Designing an antibody against an HTH cro/C1-type domain-containing protein

Target, an HTH cro/C1-type domain-containing protein: MQTKIAQYRKEQKVTQEELAEAVNVTRQTIISLENGKYKASLILAHKIAQFFGVTIEEMIIFDREDENI

Starting antibody Fv, with heavy (HC) and light (LC) chains each numbered sequentially: VH: EVQLVESGGGLVQPGGSLRLSCAASGFTFDNYRDTWVRQAPGKGLEWVSYILSIGDLIYYADSVKGRFTISRDNSKNTLYLQMNSLRAEDTAVYYCAREPLNRELADFKVWGQGTLVTVSS VL: DIQMTQSPSSLSASVGDRVTITCQASQDIEDDLNWYQQKPGKAPKLLIYDADNLATGVPSRFSGSGSGTDFTFTISSLQPEDIATYYCQQTHDSKYTFGQGTKVEIK

Predicted structure:
């Protein structure tokens, strides 16, 4: 799973700490999400997408392993 | 003609309180960070606090945390800094600043003229 | 907390000289660094944002470079109107720390 979270965050001039507080997670969780080392829950992905004003699909790029049902 | 105008500075005794205001006008962007920065006489710039226009995201410098409260009245487009338990080291010119939460507009950051707070017996 | 160490604390140079000011962060701050100019009795003015982006209306003799922990601000040809104190500021974490400032004077 790859994300555009860091891109959207920097475009809006928001720190990792600010995003973490807005969606009620730790800064380390945001770092891990941006580095691709953590898969967000559906609710967390929704909160982050809502914060940026984008869709989950605009923010998160699923790879083939993520798309296997 | 965007501008920020600070007011509410003055002379106050140690342990006293003061509320600074920063009136904003002429801004066209909806998402911003409002910041207080202070400068003691003859000294450098010190960040004090900021508040984002999105939600209740508020941050303080350790030197003022617990004593100062930043707030905003959106209906008046006015930023406030409530300063309690004032100390001599809080003596400074206080500036407000507003910057857009959009990298493409980053150079539209605006500063006020400053208001002097003097804390002395 | 992220400390910003600015160097030198003051300098004197002749009109036309190249002036260089450095700023070092105590940890990696990516490109999250601004440069400000402050003239006596005035509010600071943003010159450079995000390490190397020149603000609108700022003369091209001003420039910034660097990333990570080491940042440089340059005035390519010092002018009399550039007498001011210059500050770096990190915007990487939510405690927007300033450097101590560099006072620039004309010889």
């Amino acid at each position: 799973m790859q994300t555009k979270i860091a891109q959207y965050r920097k475009e809006q001039k928001v720190t990792q700490e600010e995003l973490a507080e807005a969606v009620n997670v730790t800064r380390q969780t945001i770092i891990s999400l941006e580095n691709g080392k953590y898969k967000a829950s559906l609710i967390l992905a929704h909160k982050i997408a809502q914060f940026f004003g984008v869709t989950i699909e605009e923010m998160i790029i699923f790879d083939r392993e993520d798309e296997n049902i | 003609e965007v501008q920020l105008v600070e007011s509410g500075g003055g002379l106050v005794q140690p342990g006293g309180s003061l509320r600074l205001s920063c009136a904003a006008s002429g801004f066209t962007f909806d998402n911003y960070r409002d910041t207080w920065v202070r400068q003691a006489p003859g000294k450098g710039l010190e960040w004090v606090s900021y508040i984002l226009s999105i939600g209740d995201l508020i941050y303080y410098a350790d030197s003022v945390k617990g004593r100062f409260t930043i707030s905003r009245d959106n209906s008046k487009n006015t930023l406030y800094l409530q300063m309690n338990s004032l100390r001599a080291e809080d003596t400074a010119v206080y500036y407000c600043a507003r910057e857009p939460l959009n990298r493409e507009l980053a150079d539209f950051k605006v500063w006020g003229q400053g208001t002097l707070v003097t804390v002395s017996s | 907390d992220i400390q910003m160490t600015q160097s030198p604390s003051s300098l004197s140079a002749s009109v036309g000289d190249r002036v260089t000011i450095t700023c070092q962060a105590s940890q990696d701050i990516e490109d999250d660094l601004n440069w400000y100019q402050q003239k006596p009795g005035k509010a600071p003015k943003l010159l450079i944002y995000d390490a190397d982006n020149l603000a609108t209306g700022v003369p091209s003799r001003f420039s910034g470079s660097g990333s990570g922990t080491d940042f440089t601000f340059t005035i390519s040809s010092l002018q009399p109107e550039d007498i001011a104190t210059y500050y770096c500021q990190q915007t990487h974490d939510s405690k927007y720390t300033f450097g101590q400032g560099t006072k620039v004077e004309i010889k």

All structures and binding effects here are predicted by computation, not measured in a laboratory.

1. HC Arg33 forms a salt bridge with target Glu18 and a hydrogen bond to the Lys13 backbone, while LC Asp31 pairs with target Lys10. Would you expect HC arginine 33 to leucine, with LC aspartate 31 to glutamate, to destabilise the complex? Yes, the predicted loss is large, and no reliable binding position emerges. Leucine can make neither of arginine's bonds, the likelier cause since the LC replacement keeps its charge. The starting design remains the reference.

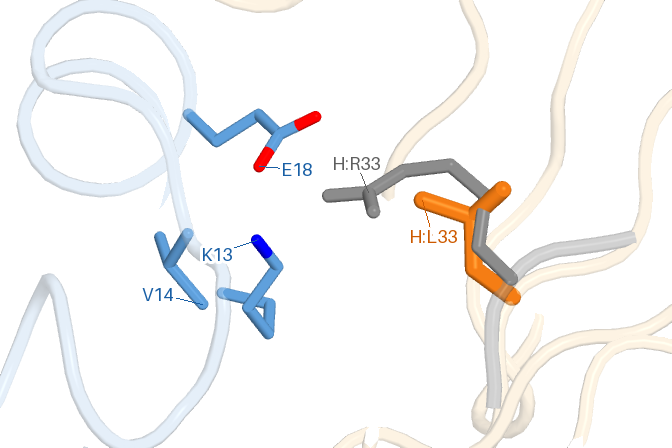
HC arginine 33 to leucine, overlaid on the earlier pose near target Lys13, Val14 and Glu18, with old side chains gray, new ones orange and target residues blue. The close-ups each come from a single predicted structure, whose polar contacts are dashed; a bond that most other predictions lack is treated as absent in the text.

2. LC His92 grazes target Thr15 and Arg27, and LC Asp93 grazes Thr15. Which direction does binding move with LC histidine 92 to phenylalanine and aspartate 93 to arginine? Upward, in the prediction, and this mutant becomes the reference. Phe92 makes only glancing contact, but Arg93 packs against target Glu17 and Arg27 and forms a salt bridge with Glu17. That pairing probably outweighs repulsion from Arg27.

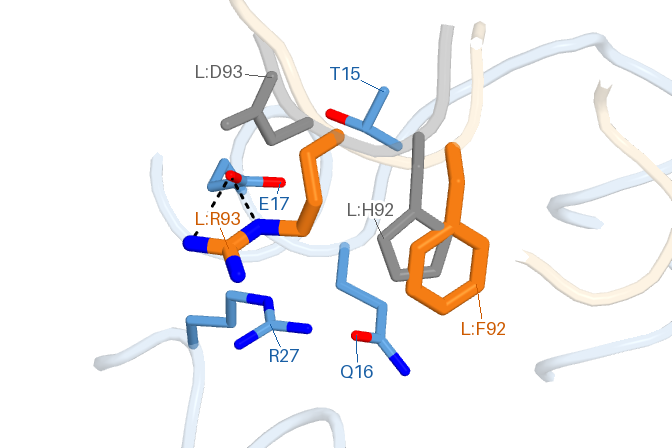
LC histidine 92 to phenylalanine and aspartate 93 to arginine, with target Thr15, Gln16, Glu17 and Arg27.

3. HC Leu101 brushes target Gln12 and Lys13, and LC Tyr96 brushes Lys13 and Thr15. With HC leucine 101 to threonine and LC tyrosine 96 to aspartate, does the binder hold on any differently? Yes, its predicted hold is far weaker, so the reference stays. Thr101 still skims the target and Asp96 has no lasting contact. Such small changes explain little, though added negative charge may suit this glutamate-rich surface poorly.

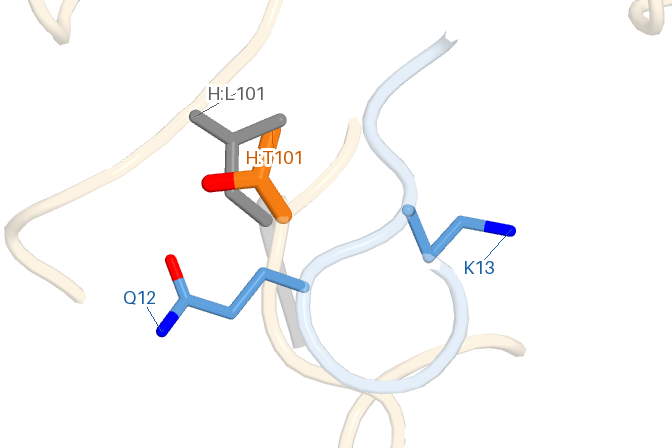
HC leucine 101 to threonine, with target Gln12 and Lys13.

4. HC Tyr50 packs against and hydrogen-bonds to target Glu18. HC Arg103 lies against target Glu11 and Lys13, bonding backbone to backbone with Glu11. What would you expect from HC tyrosine 50 to glutamine and arginine 103 to histidine? Expect much weaker binding, and no change of reference. The mutant finds no dependable placement, perhaps because both shorter side chains fall short of their partners.

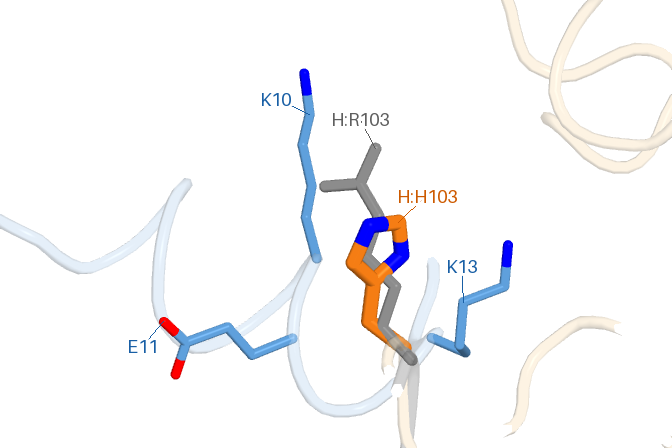
HC arginine 103 to histidine, with target Lys10, Glu11 and Lys13.

5. HC Leu57 rests on target Glu18 and Glu21, and LC Arg93 bridges to target Glu17. Is binding tighter, looser or the same with HC leucine 57 to tyrosine and LC arginine 93 to glycine? Looser, by prediction, so neither is kept. Tyr57 packs on Glu21 and Ala22 but leaves Glu18, while Gly93 only grazes Thr15. Losing the salt bridge plausibly contributes.

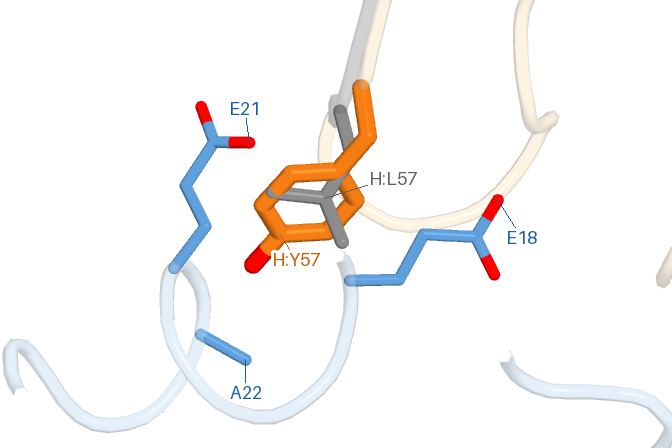
HC leucine 57 to tyrosine, with target Glu18, Glu21 and Ala22.

6. HC Tyr50 and Tyr59 both pack on target Glu18, hydrogen-bonding to Glu18 and Glu21 respectively. Would HC tyrosine 50 to leucine and tyrosine 59 to serine improve on the reference? No, this is a large predicted setback. Leu50 hardly reaches Glu18, Ser59 loses steady contact, and LC Asp31 lets go of target Lys10. New contacts, including a hydrogen bond from LC Tyr96 to Glu18, apparently cannot make up for the two rings and their hydroxyls.

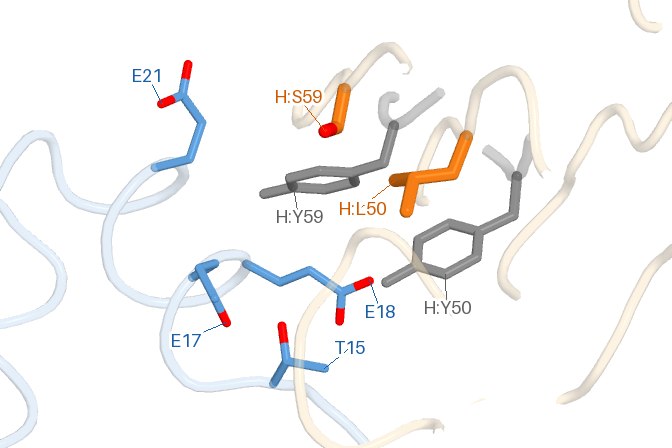
HC tyrosine 50 to leucine and tyrosine 59 to serine, with target Thr15, Glu17, Glu18 and Glu21.

7. HC Asn102 skims target Glu11, Gln12 and Lys13, while HC Phe108 has no regular target contact. Would HC asparagine 102 to serine and phenylalanine 108 to lysine destabilise the complex? No, it is likely stabilised, and this mutant becomes the reference. Neither position changes its contacts, but LC Ser94 gains a backbone hydrogen bond to target Glu17. The benefit may be indirect and cannot be assigned to either replacement.

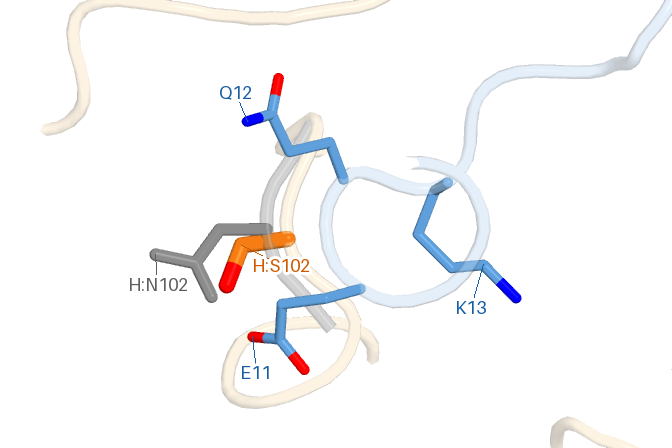
HC asparagine 102 to serine, with target Glu11, Gln12 and Lys13.

8. HC Leu57 now covers target Glu18, Glu21 and Ala22, and HC Tyr59 still packs on Glu18 and bonds to Glu21. Which way does binding move with HC leucine 57 to phenylalanine and tyrosine 59 to tryptophan? Downward, as modelled, and the reference stands. Phe57 leaves Glu18, as tyrosine did. Trp59 packs on Glu17, Glu18 and Glu21 but lacks the hydrogen bond, suggesting that bulk is no substitute for a well-placed hydroxyl.

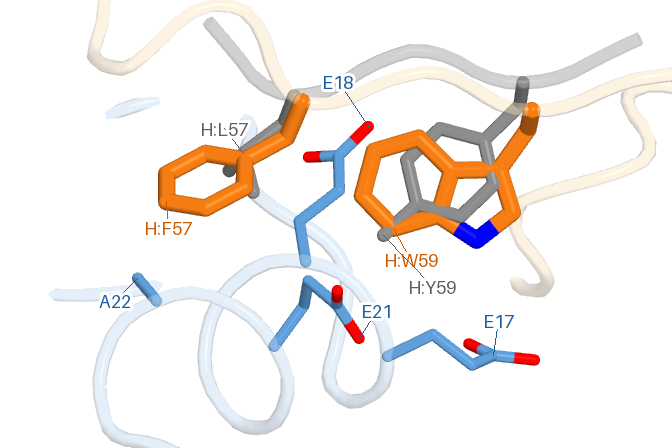
HC leucine 57 to phenylalanine and tyrosine 59 to tryptophan, with target Glu17, Glu18, Glu21 and Ala22.

9. HC Arg103 bonds to the backbone of target Glu11, and LC Arg93 pairs with target Glu17. Do HC arginine 103 to proline and LC arginine 93 to threonine change the binder's hold? Yes, it is predicted to lose hold badly, with no convincing pose, so both arginines stay. Proline restricts the backbone and lacks an amide hydrogen, which could disrupt the Glu11 bond, while threonine cannot form a salt bridge.

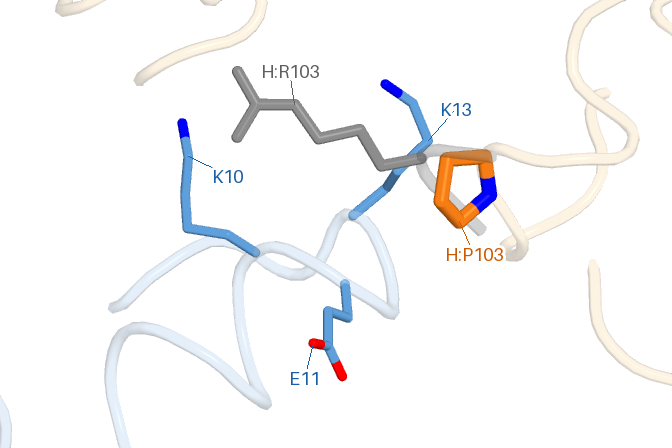
HC arginine 103 to proline, with target Lys10, Glu11 and Lys13.

10. HC Leu57 lies against target Glu18, Glu21 and Ala22, and HC Leu101 lightly touches target Glu11, Gln12 and Lys13. What would you expect from HC leucine 57 to histidine and leucine 101 to valine? Expect far weaker binding, so both leucines remain. No trustworthy pose shows why. Rings may fit poorly at 57, or side chains that branch close to the backbone, like valine and threonine, may disturb the loop at 101.

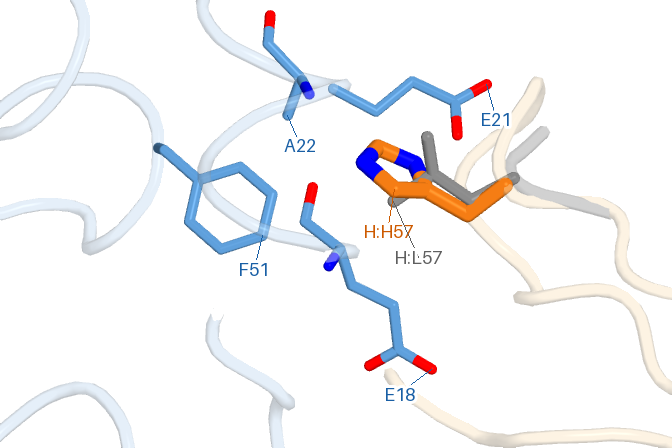
HC leucine 57 to histidine, overlaid on the earlier pose near target Glu18, Glu21, Ala22 and Phe51.

11. HC Arg33 engages target Glu18 and the Lys13 backbone, and HC Leu52 packs on Glu18. What is the verdict on HC arginine 33 to lysine with leucine 52 to arginine? Much looser predicted binding, and the reference holds. Lys33 keeps both bonds and Arg52 adds a salt bridge to Glu18, yet the binder shifts and HC Ile54 leaves target Phe51. Crowding around Glu18 may cost more than the extra pairing earns.

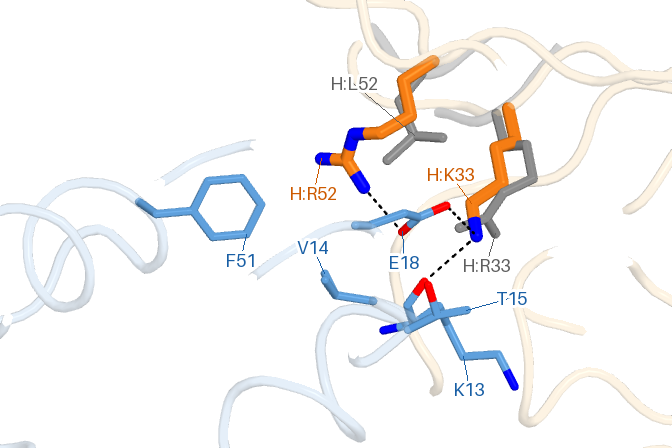
HC arginine 33 to lysine and leucine 52 to arginine, with target Lys13, Val14, Thr15, Glu18 and Phe51.

12. HC Arg33 links target Lys13 and Glu18, while LC Tyr96 only brushes target Lys13 and Thr15. Would HC arginine 33 to histidine and LC tyrosine 96 to histidine improve on the reference? No, the predicted setback is severe, and the placement becomes uncertain. Histidine is shorter than arginine and mostly neutral, so at 33 it probably cannot span both partners.

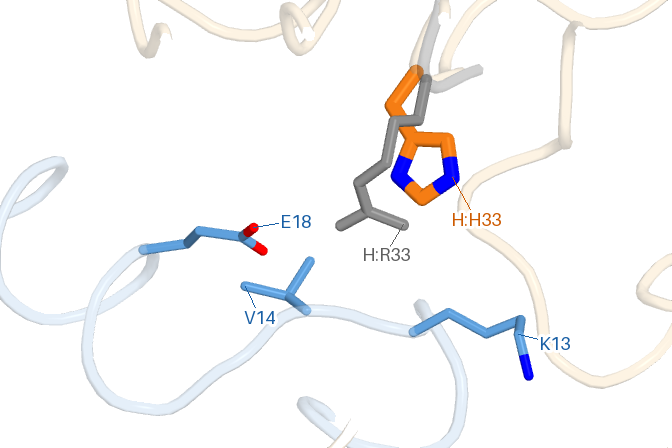
HC arginine 33 to histidine, with target Lys13, Val14 and Glu18.

13. HC Glu99 has no stable target contact, and LC Tyr96 sits at the fringe of target Lys13 and Thr15. Would HC glutamate 99 to aspartate and LC tyrosine 96 to arginine destabilise the complex? No, it is likely stabilised, making this mutant the reference. Asp99 stays clear and Arg96 merely grazes Thr15, but HC Glu104 no longer sits close to target Glu11. Reduced repulsion and added positive charge may help, though neither replacement is tested alone.

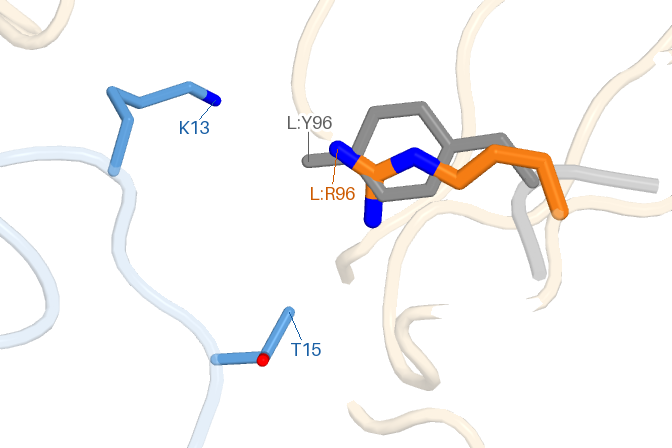
LC tyrosine 96 to arginine, with target Lys13 and Thr15.

14. HC Leu52 packs on target Glu18, and LC Arg93 pairs with target Glu17 beside Arg27. Where does binding go with HC leucine 52 to isoleucine and LC arginine 93 to lysine? Downward, in the prediction, leaving the reference unchanged. Ile52 keeps its packing and LC Ser94 gains a hydrogen bond to Glu17, but Lys93 loses the salt bridge while staying near Arg27. Arginine's reach seems to matter along with its charge.

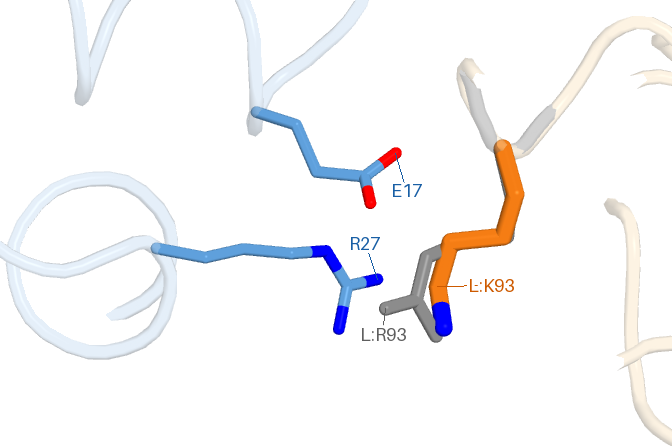
LC arginine 93 to lysine, with target Glu17 and Arg27.

15. LC Glu30 and Asp50 form salt bridges with target Lys10 and Lys13 respectively. Do LC glutamate 30 to tyrosine and aspartate 50 to tryptophan alter the binder's hold? Yes, the predicted hold weakens greatly, and neither is kept. Tyr30 loses steady contact, and Trp50 packs on Lys13 while HC Arg103 stops doing so. These lysines appear to prefer acidic partners to aromatic ones.

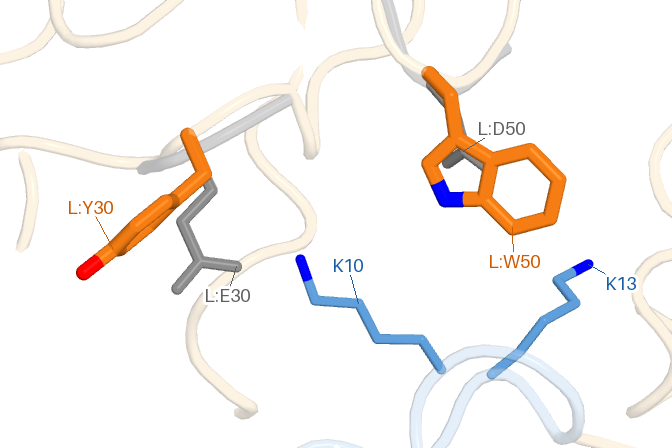
LC glutamate 30 to tyrosine and aspartate 50 to tryptophan, with target Lys10 and Lys13.

The best design is mutant 13, which carries HC Asp99, Ser102 and Lys108 with LC Phe92, Arg93 and Arg96. It has a confidently modelled interface and is predicted to bind far better than the start.

Final sequence: VH: EVQLVESGGGLVQPGGSLRLSCAASGFTFDNYRDTWVRQAPGKGLEWVSYILSIGDLIYYADSVKGRFTISRDNSKNTLYLQMNSLRAEDTAVYYCARDPLSRELADKKVWGQGTLVTVSS VL: DIQMTQSPSSLSASVGDRVTITCQASQDIEDDLNWYQQKPGKAPKLLIYDADNLATGVPSRFSGSGSGTDFTFTISSLQPEDIATYYCQQTFRSKRTFGQGTKVEIK

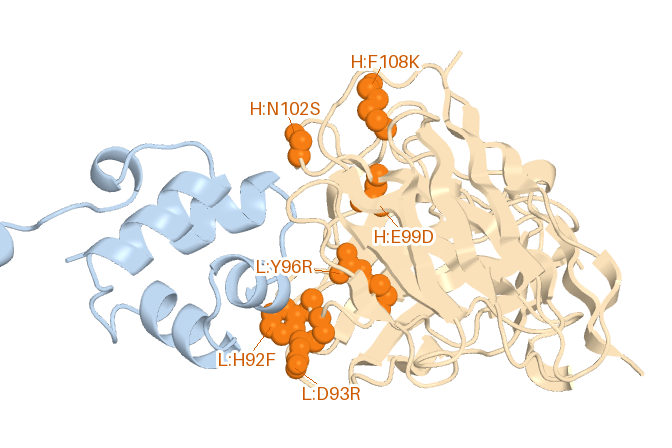
The final complex, with the target pale blue, the binder pale orange and side chains that differ from the start as orange spheres.

The predictions favor arginine at HC 33 and LC 93 to pair with target Glu18 and Glu17, and hydrogen-bonding tyrosines at HC 50 and 59 for Glu18 and Glu21. They favor aliphatic packing from HC Leu52, Leu57 and Ile54, the last against target Phe51. Acidic residues at LC 30, 32 and 50 meet target Lys10 and Lys13, HC Arg103 holds the Glu11 backbone, and LC Ser94 bonds to Thr15 and Glu17.

Because replacements come in pairs, individual blame is uncertain. Still, the predictions argue against shortening those arginines, putting rings at HC 57, crowding target Glu18, or trading salt bridges and hydrogen bonds for aromatic bulk.